Engineer: The target is bacterial glutamine--fructose-6-phosphate aminotransferase. The site spans a strand and neighbouring helices and loops, and our design is a 64-residue minibinder.

Target sequence: MNDRIAELSKIFTYAHNFIYLGRGYSYPVALEGALKLKEISYIHAEGYPAAEMKHGPIALIDAEMPVVVIATQNGLYEKVLSNIQEIKARKGKVIALLTKGDTIISKIADYSIELPETLECLDPLITTVPLQLLAYHIAVCKGMDVDQPRNLAKSVTVE

Starting binder: GPPHIKLSENDILEMIVQMAKLQFGISGPVTKDQIKVWLRSQGFKDPKFIDRYAREIKKYQDSQ

Predicted starting complex, target first:
């Protein structure tokens, strides 16, 4: 399980910038994921509300900018699909978090992490966990401080 | 490598255990109370759901 995310993370060792996207209550999760990647690496990662893509962030998208998209099944799914199509049109690389059984976004995303169906109160948990692990392993693959993620207290003790 | 990863409930439970261990800087089992602290740090606020899921996560860890 952890090894599967680690293998995926190796693909993105080239990247110096990431965009994280979420709609509705997935936006705080995307923001937290981007913040984690920024905190444990020198990678520039920004979380955006997916509704804001066409107002500016879309101009940042190219083949060297991986875009992490929270695309789990909910009432905003069709709008998220539209955002992914826009990203793909600009040659962006899409890493999609999907609900088990997805047959639409799974076919157009470049990479995906399928997540189990869960209780509503756990939606942030099931999406946050793989994002945190992805951030950790990307930092490891880029040769960042592995001691910091393994021991958060070390960053506090390095005054 | 594989372009698409599928995670089960047990995969998520294992990831939570590992992340909680990392957060508390321990290599041994996390306690139910430590799991509750971790859940709150992730934004969970409802005590009934926090208790329920901490119990499920602890049960998973204990079965390993």
């Amino acid at each position: 399980m952890n090894d599967r995310i680690a293998e995926l993370s190796k693909i993105f060792t080239y990247a110096h910038n990431f965009i994280y996207l979420g709609r509705g209550y997935s936006y705080p999760v995307a923001l937290e994921g981007a913040l984690k990647l920024k905190e444990i690496s020198y990678i520039h990662a920004e979380g955006y509300p997916a509704a804001e893509m066409k107002h500016g962030p879309i101009a940042l998208i190219d083949a060297e900018m991986p875009v992490v998209v929270i695309a789990t099944q909910n009432g905003l799914y069709e709008k998220v699909l539209s955002n992914i199509q826009e990203i793909k049109a600009r040659k962006g690389k899409v890493i999609a978090l999907l609900t088990k059984g997805d047959t639409i976004i799974s076919k157009i995303a470049d990479y995906s992490i399928e997540l189990p169906e869960t209780l509503e109160c756990l939606d942030p948990l099931i999406t946050t966990v793989p994002l945190q692990l992805l951030a950790y392993h990307i930092a490891v693959c880029k040769g960042m401080d592995v001691d910091q993620p393994r021991n958060l207290a070390k960053s506090v003790t390095v005054e | 490598g594989p372009p698409h990863i599928k995670l089960s409930e047990n995969d998520i439970l294992e990831m939570i255990v590992q992340m909680a261990k990392l957060q508390f800087g321990i290599s041994g089992p996390v306690t139910k109370d430590q799991i509750k602290v971790w859940l709150r740090s992730q934004g969970f606020k409802d005590p009934k759901f926090i208790d329920r899921y901490a119990r499920e996560i602890k049960k998973y860890q204990d079965s390993q």

Analyst: All structures here are computed, as is every verdict on whether a mutation helps, hurts or preserves binding; nothing is measured.

Engineer: Does binding get worse or better with the binder mutation I12G?

Analyst: Far worse, the prediction says. I12, in the binder's first helix, rests against target P116, while the glycine variant has no reliable placement. Losing a hydrophobic side chain and loosening the helix may both contribute.

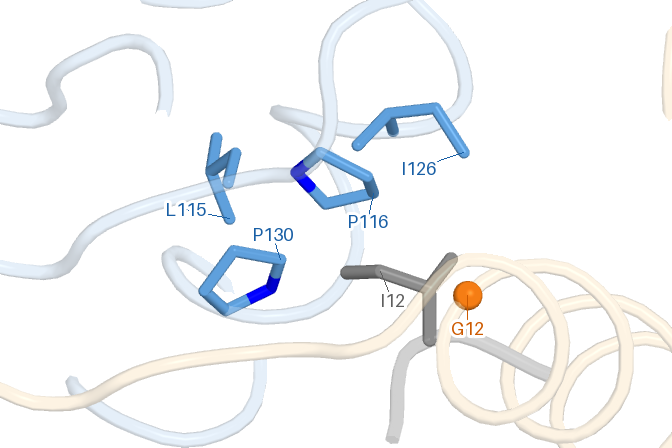
I12G beside target L115, P116, I126 and P130, with the old side chain gray, the new orange and target residues blue. Dashes in these pictures mark polar contacts in a single prediction; only those that persist from model to model count as bonds in the text.

Engineer: Is T31S better, worse or the same as the current lead, still the starting design?

Analyst: About the same, as modelled. Neither threonine nor serine keeps a lasting target contact from this binder loop.

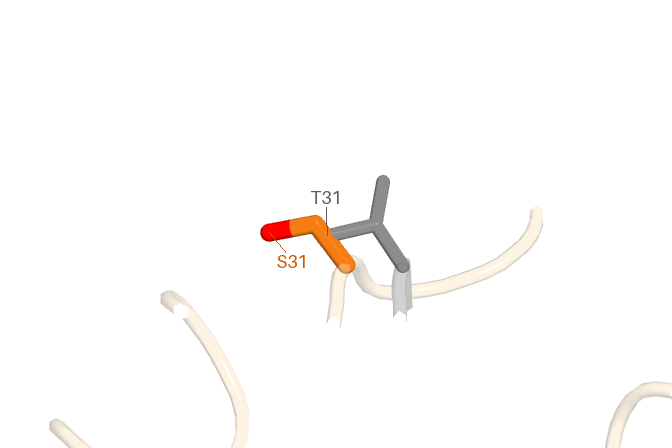
T31S, with no target residue near enough to draw.

Engineer: In which direction does M19Q push binding?

Analyst: Predicted binding stays roughly put. M19, in the first helix, meets target Q132 and L133. Glutamine keeps L133, and binder L7 picks up target P130. Glutamine's similar length may let it stand in despite being polar.

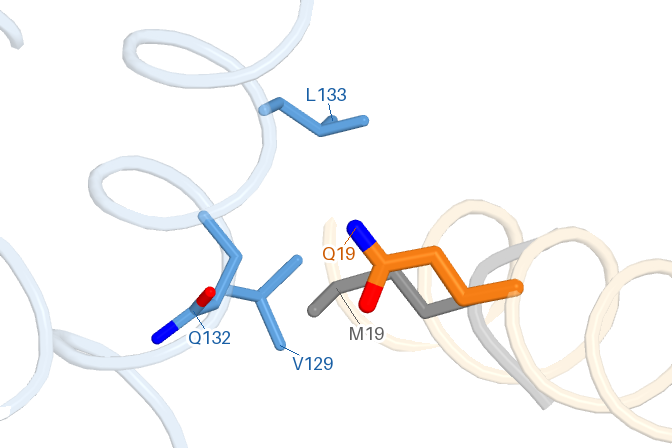
M19Q with target V129, Q132 and L133.

Engineer: Does binding rise or fall with the Y53D variant?

Analyst: Most likely neither, by prediction. The tyrosine, in the binder's third helix, lies against target C121 and L122; aspartate retains only C121. Binder L13 takes up target L122, binder I12 gains target P130, and binder L7 trades target L115 for P130, perhaps offsetting the missing ring.

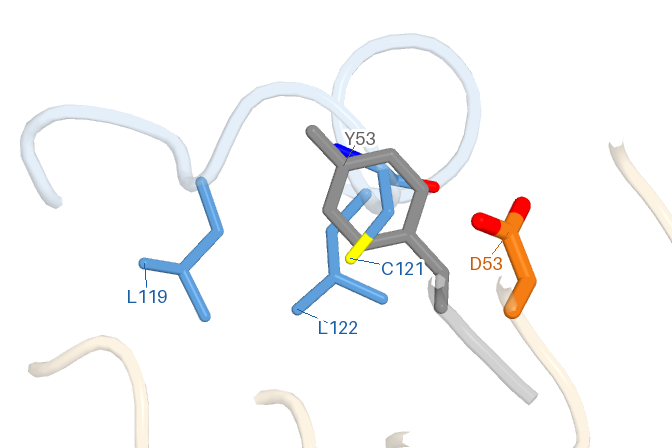
Y53D with target L119, C121 and L122.

Engineer: How does K6P compare with the current lead?

Analyst: It is predicted to be about equal. K6, on the binder's strand, has a backbone hydrogen bond to target R4 and leans on E114. Proline only grazes those and target M1, and binder H4 loses its packing against target S112. The lysine's interactions appear dispensable.

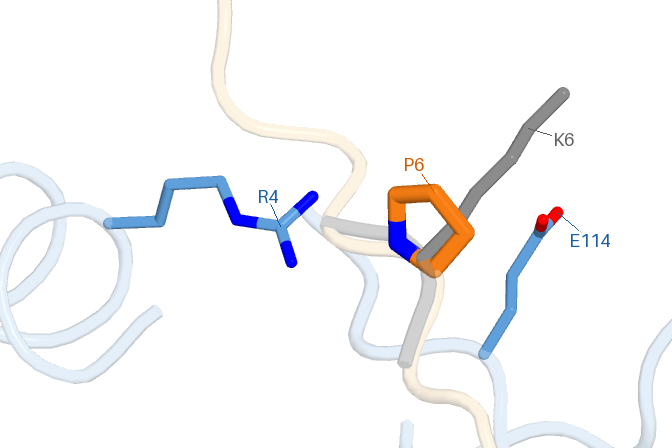
K6P with target R4 and E114.

Engineer: Which way does S8N move binding?

Analyst: Hardly anywhere, as computed. Serine and asparagine, both small and polar, just brush target P116 from the loop after the binder's strand. Binder H4 again loses packing against target S112.

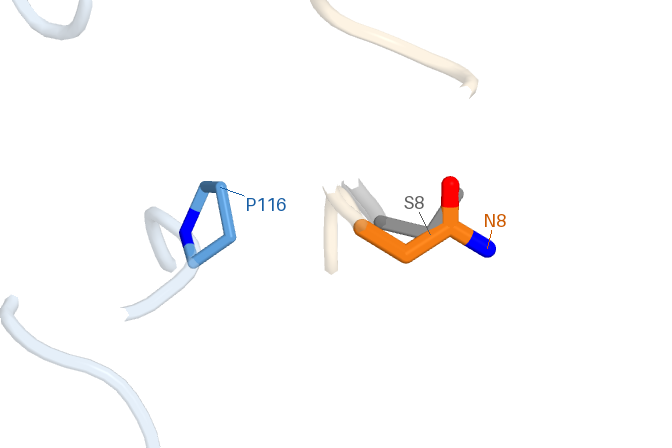
S8N with target P116.

Engineer: Does binding improve or decline with I5W?

Analyst: It is expected to decline. Binder I5 nestles among target R4, I5, L8 and I113, while its backbone hydrogen-bonds to target S112 and E114, pairing the strands. With tryptophan, the binder cannot be placed with confidence. The bulky ring probably doesn't fit without disturbing that pairing.

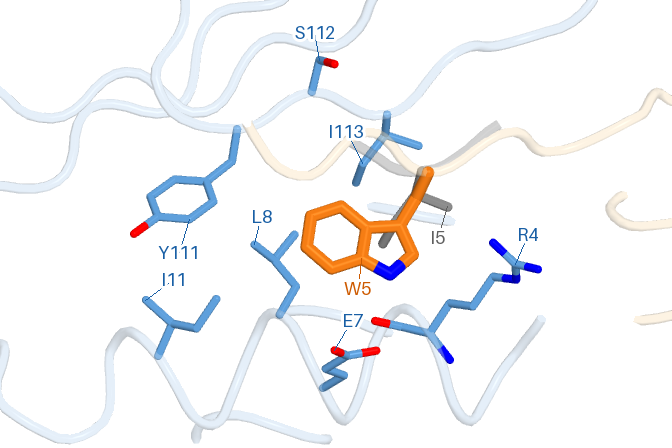
I5W among target R4, L8, S112 and I113.

Engineer: Is H4N better, worse or the same?

Analyst: Much the same in the prediction. H4, on the binder's strand, touches target Y111 and S112 and hydrogen-bonds to S112. Asparagine keeps that bond and both touches and hydrogen-bonds to target E114, apparently a fair exchange.

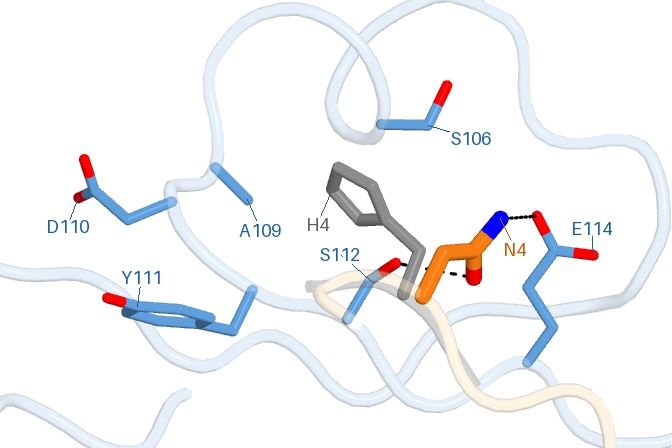
H4N with target Y111, S112 and E114.

Engineer: Where does S8M send binding?

Analyst: Downward, as modelled. Serine only skims target P116, and the methionine variant finds no dependable binding position. Since asparagine is tolerated, this loop may prefer a small polar residue, perhaps to cap the following helix. The contacts alone don't explain it.

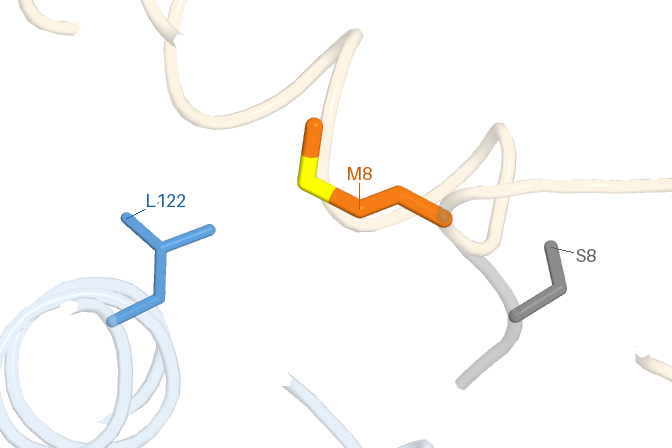
S8M laid onto the earlier design's pose, with target L122.

Engineer: Does E14L help or hurt?

Analyst: Neither, going by the prediction. Glutamate and leucine both meet target M1 from the first helix, so the charge seems unnecessary. Binder H4's packing against target S112 drops away.

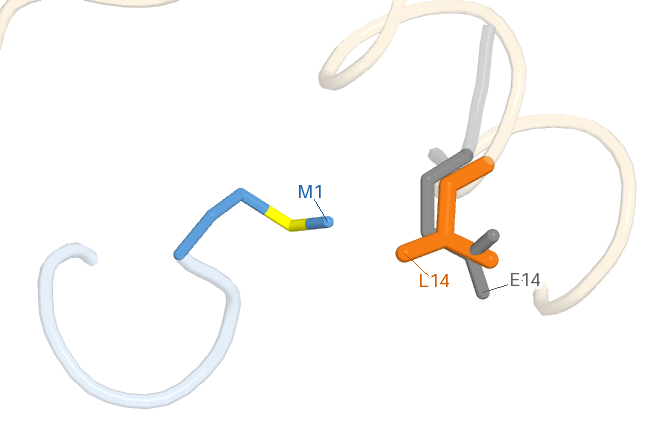
E14L with target M1.

Engineer: Is P3Y above, below or level with the current lead?

Analyst: About level in modelled binding. Either residue in this binder loop touches target Y111 and forms a backbone hydrogen bond with S112; tyrosine also reaches target I11. Binder L7 and I12 gain target P130, and binder E9 gains target L122, while packing of H4 on target S112 and L7 on target L115 is lost. New contacts need not mean a net gain.

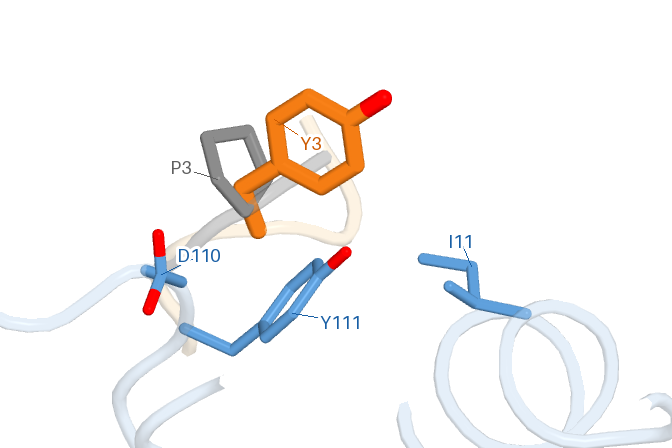
P3Y with target I11, D110 and Y111.

Engineer: In which direction does L22K push binding?

Analyst: It is predicted to stay about where it is. Leucine, in the first helix, touches target P149, whereas lysine finds no steady partner, and binder P3 loses its packing against target Y111. Neither contact seems essential.

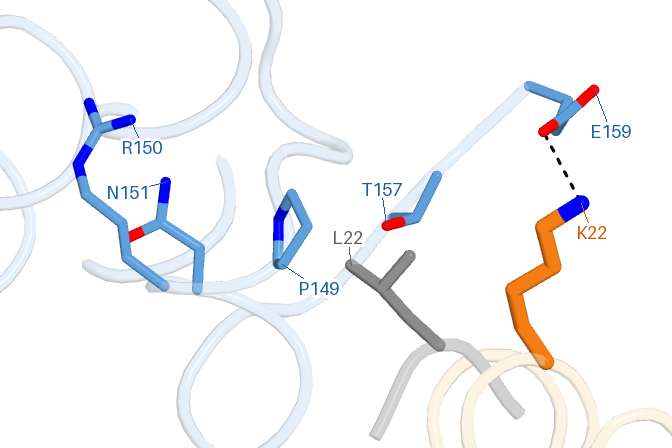
L22K with target P149, R150 and N151.

Engineer: Is binding stronger or weaker with R52L?

Analyst: Stronger, by prediction. Arginine, in the third helix, scarcely reaches target L119, while leucine settles against target L122. An uncharged, hydrophobic side chain plausibly suits this nonpolar patch. The variant replaces the starting design as the current lead.

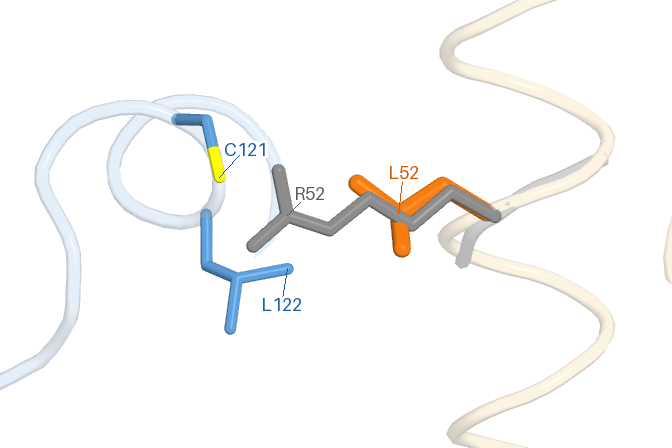
R52L with target C121 and L122, the old binder laid onto the new pose.

Engineer: Is adding E9L better, worse or the same?

Analyst: Far better, as computed. Both glutamate and leucine contact target P116 from the start of the first helix, but leucine may match its nonpolar ring without the cost of burying a charge. Binder H4 gains a hydrogen bond to target E114 and binder M19 reaches target V129, though binder L52 leaves target L122. The current lead now carries R52L and E9L.

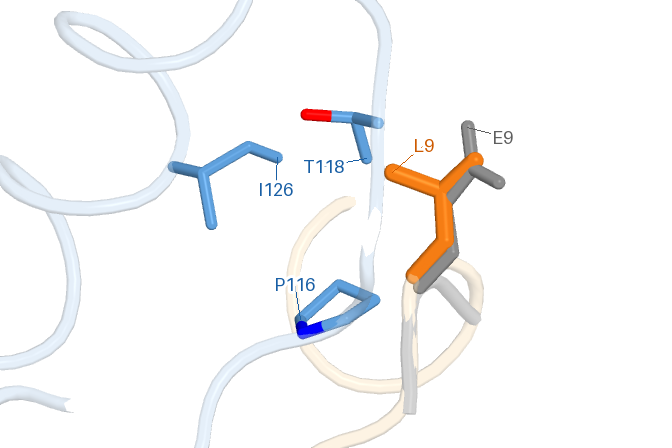
E9L with target P116, T118 and I126.

Engineer: Which way does I16A move binding?

Analyst: Upward, in the prediction. Isoleucine, in the first helix, presses on target L125 and V129; alanine merely grazes V129. Binder I12, M19 and L22 gain target P130, Q132 and Y136 respectively, while binder L7, L9 and M19 lose target L115, P116 and V129. The smaller, helix-friendly residue may let the helix seat differently. I16A joins the current lead.

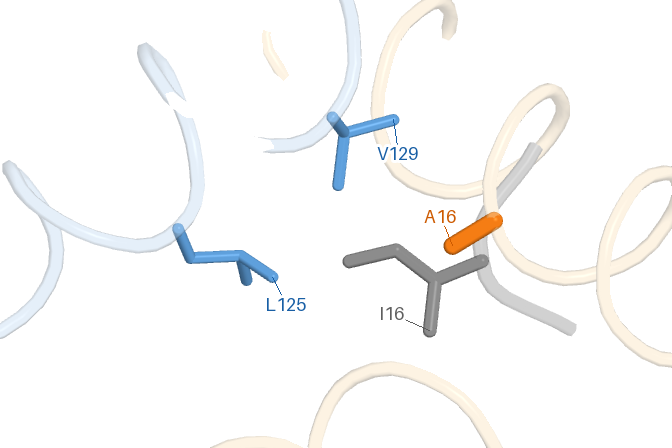
I16A with target L125 and V129.

Engineer: Does G43R strengthen or weaken binding?

Analyst: Most likely neither, as modelled. Glycine, in the loop after the binder's second helix, hardly reaches target E32. Arginine lies against target E32 and L35 and forms salt bridges with E32 and E39. The cost of shedding water and ordering a flexible side chain may cancel the benefit. The mutation is not kept.

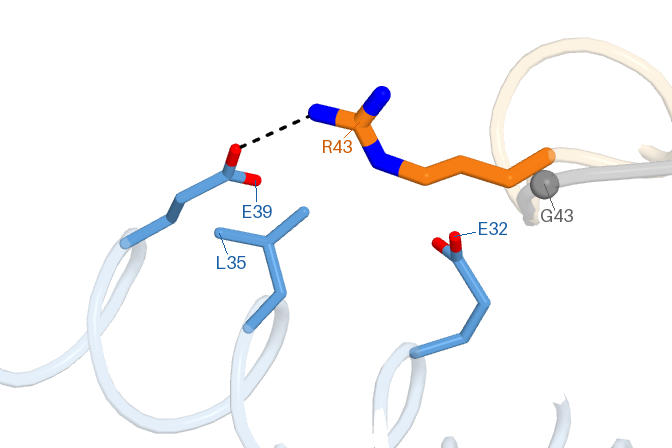
G43R with target E32, L35 and E39.

Engineer: Which design is best overall?

Analyst: The one with R52L, E9L and I16A. It is predicted to bind far better than the start, with a confidently modelled interface.

Final binder: GPPHIKLSLNDILEMAVQMAKLQFGISGPVTKDQIKVWLRSQGFKDPKFIDLYAREIKKYQDSQ

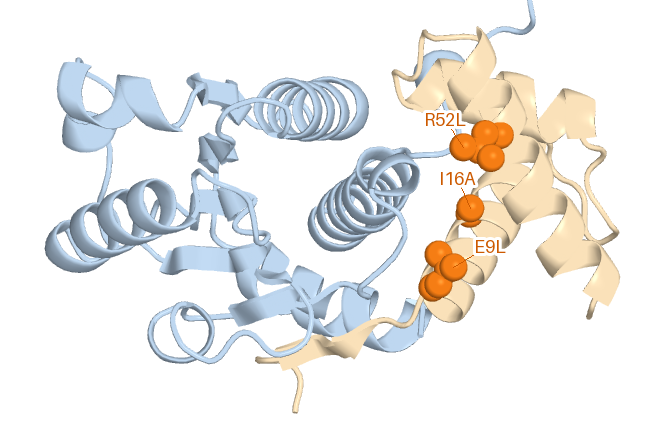
The final complex, target pale blue and binder pale orange, with the side chains changed by E9L, I16A and R52L as orange spheres.

Engineer: What does this target want from a binder?

Analyst: The predictions favor a strand whose backbone pairs with target S112 and E114, with isoleucine at binder position 5 and leucine at 7. Beside it, the first helix offers a hydrophobic face: binder I12 against target P116, I126, V129 and P130, then binder M15 and M19 against target L133. Binder F44, L52 and Y53 cover the target patch around C121, L122 and L125.

The predictions also favor leucine over the original charged residues at binder positions 9 and 52, and alanine over isoleucine at 16, although L9 and A16 make little direct contact in the final model. Binder positions 3, 4, 6, 14, 19, 22, 31, 43 and 53 tolerate the substitutions tried, and extra salt bridges from 43 bring no clear predicted gain. The things to avoid are glycine at 12, tryptophan's bulk at 5, and methionine in place of a small polar residue at 8.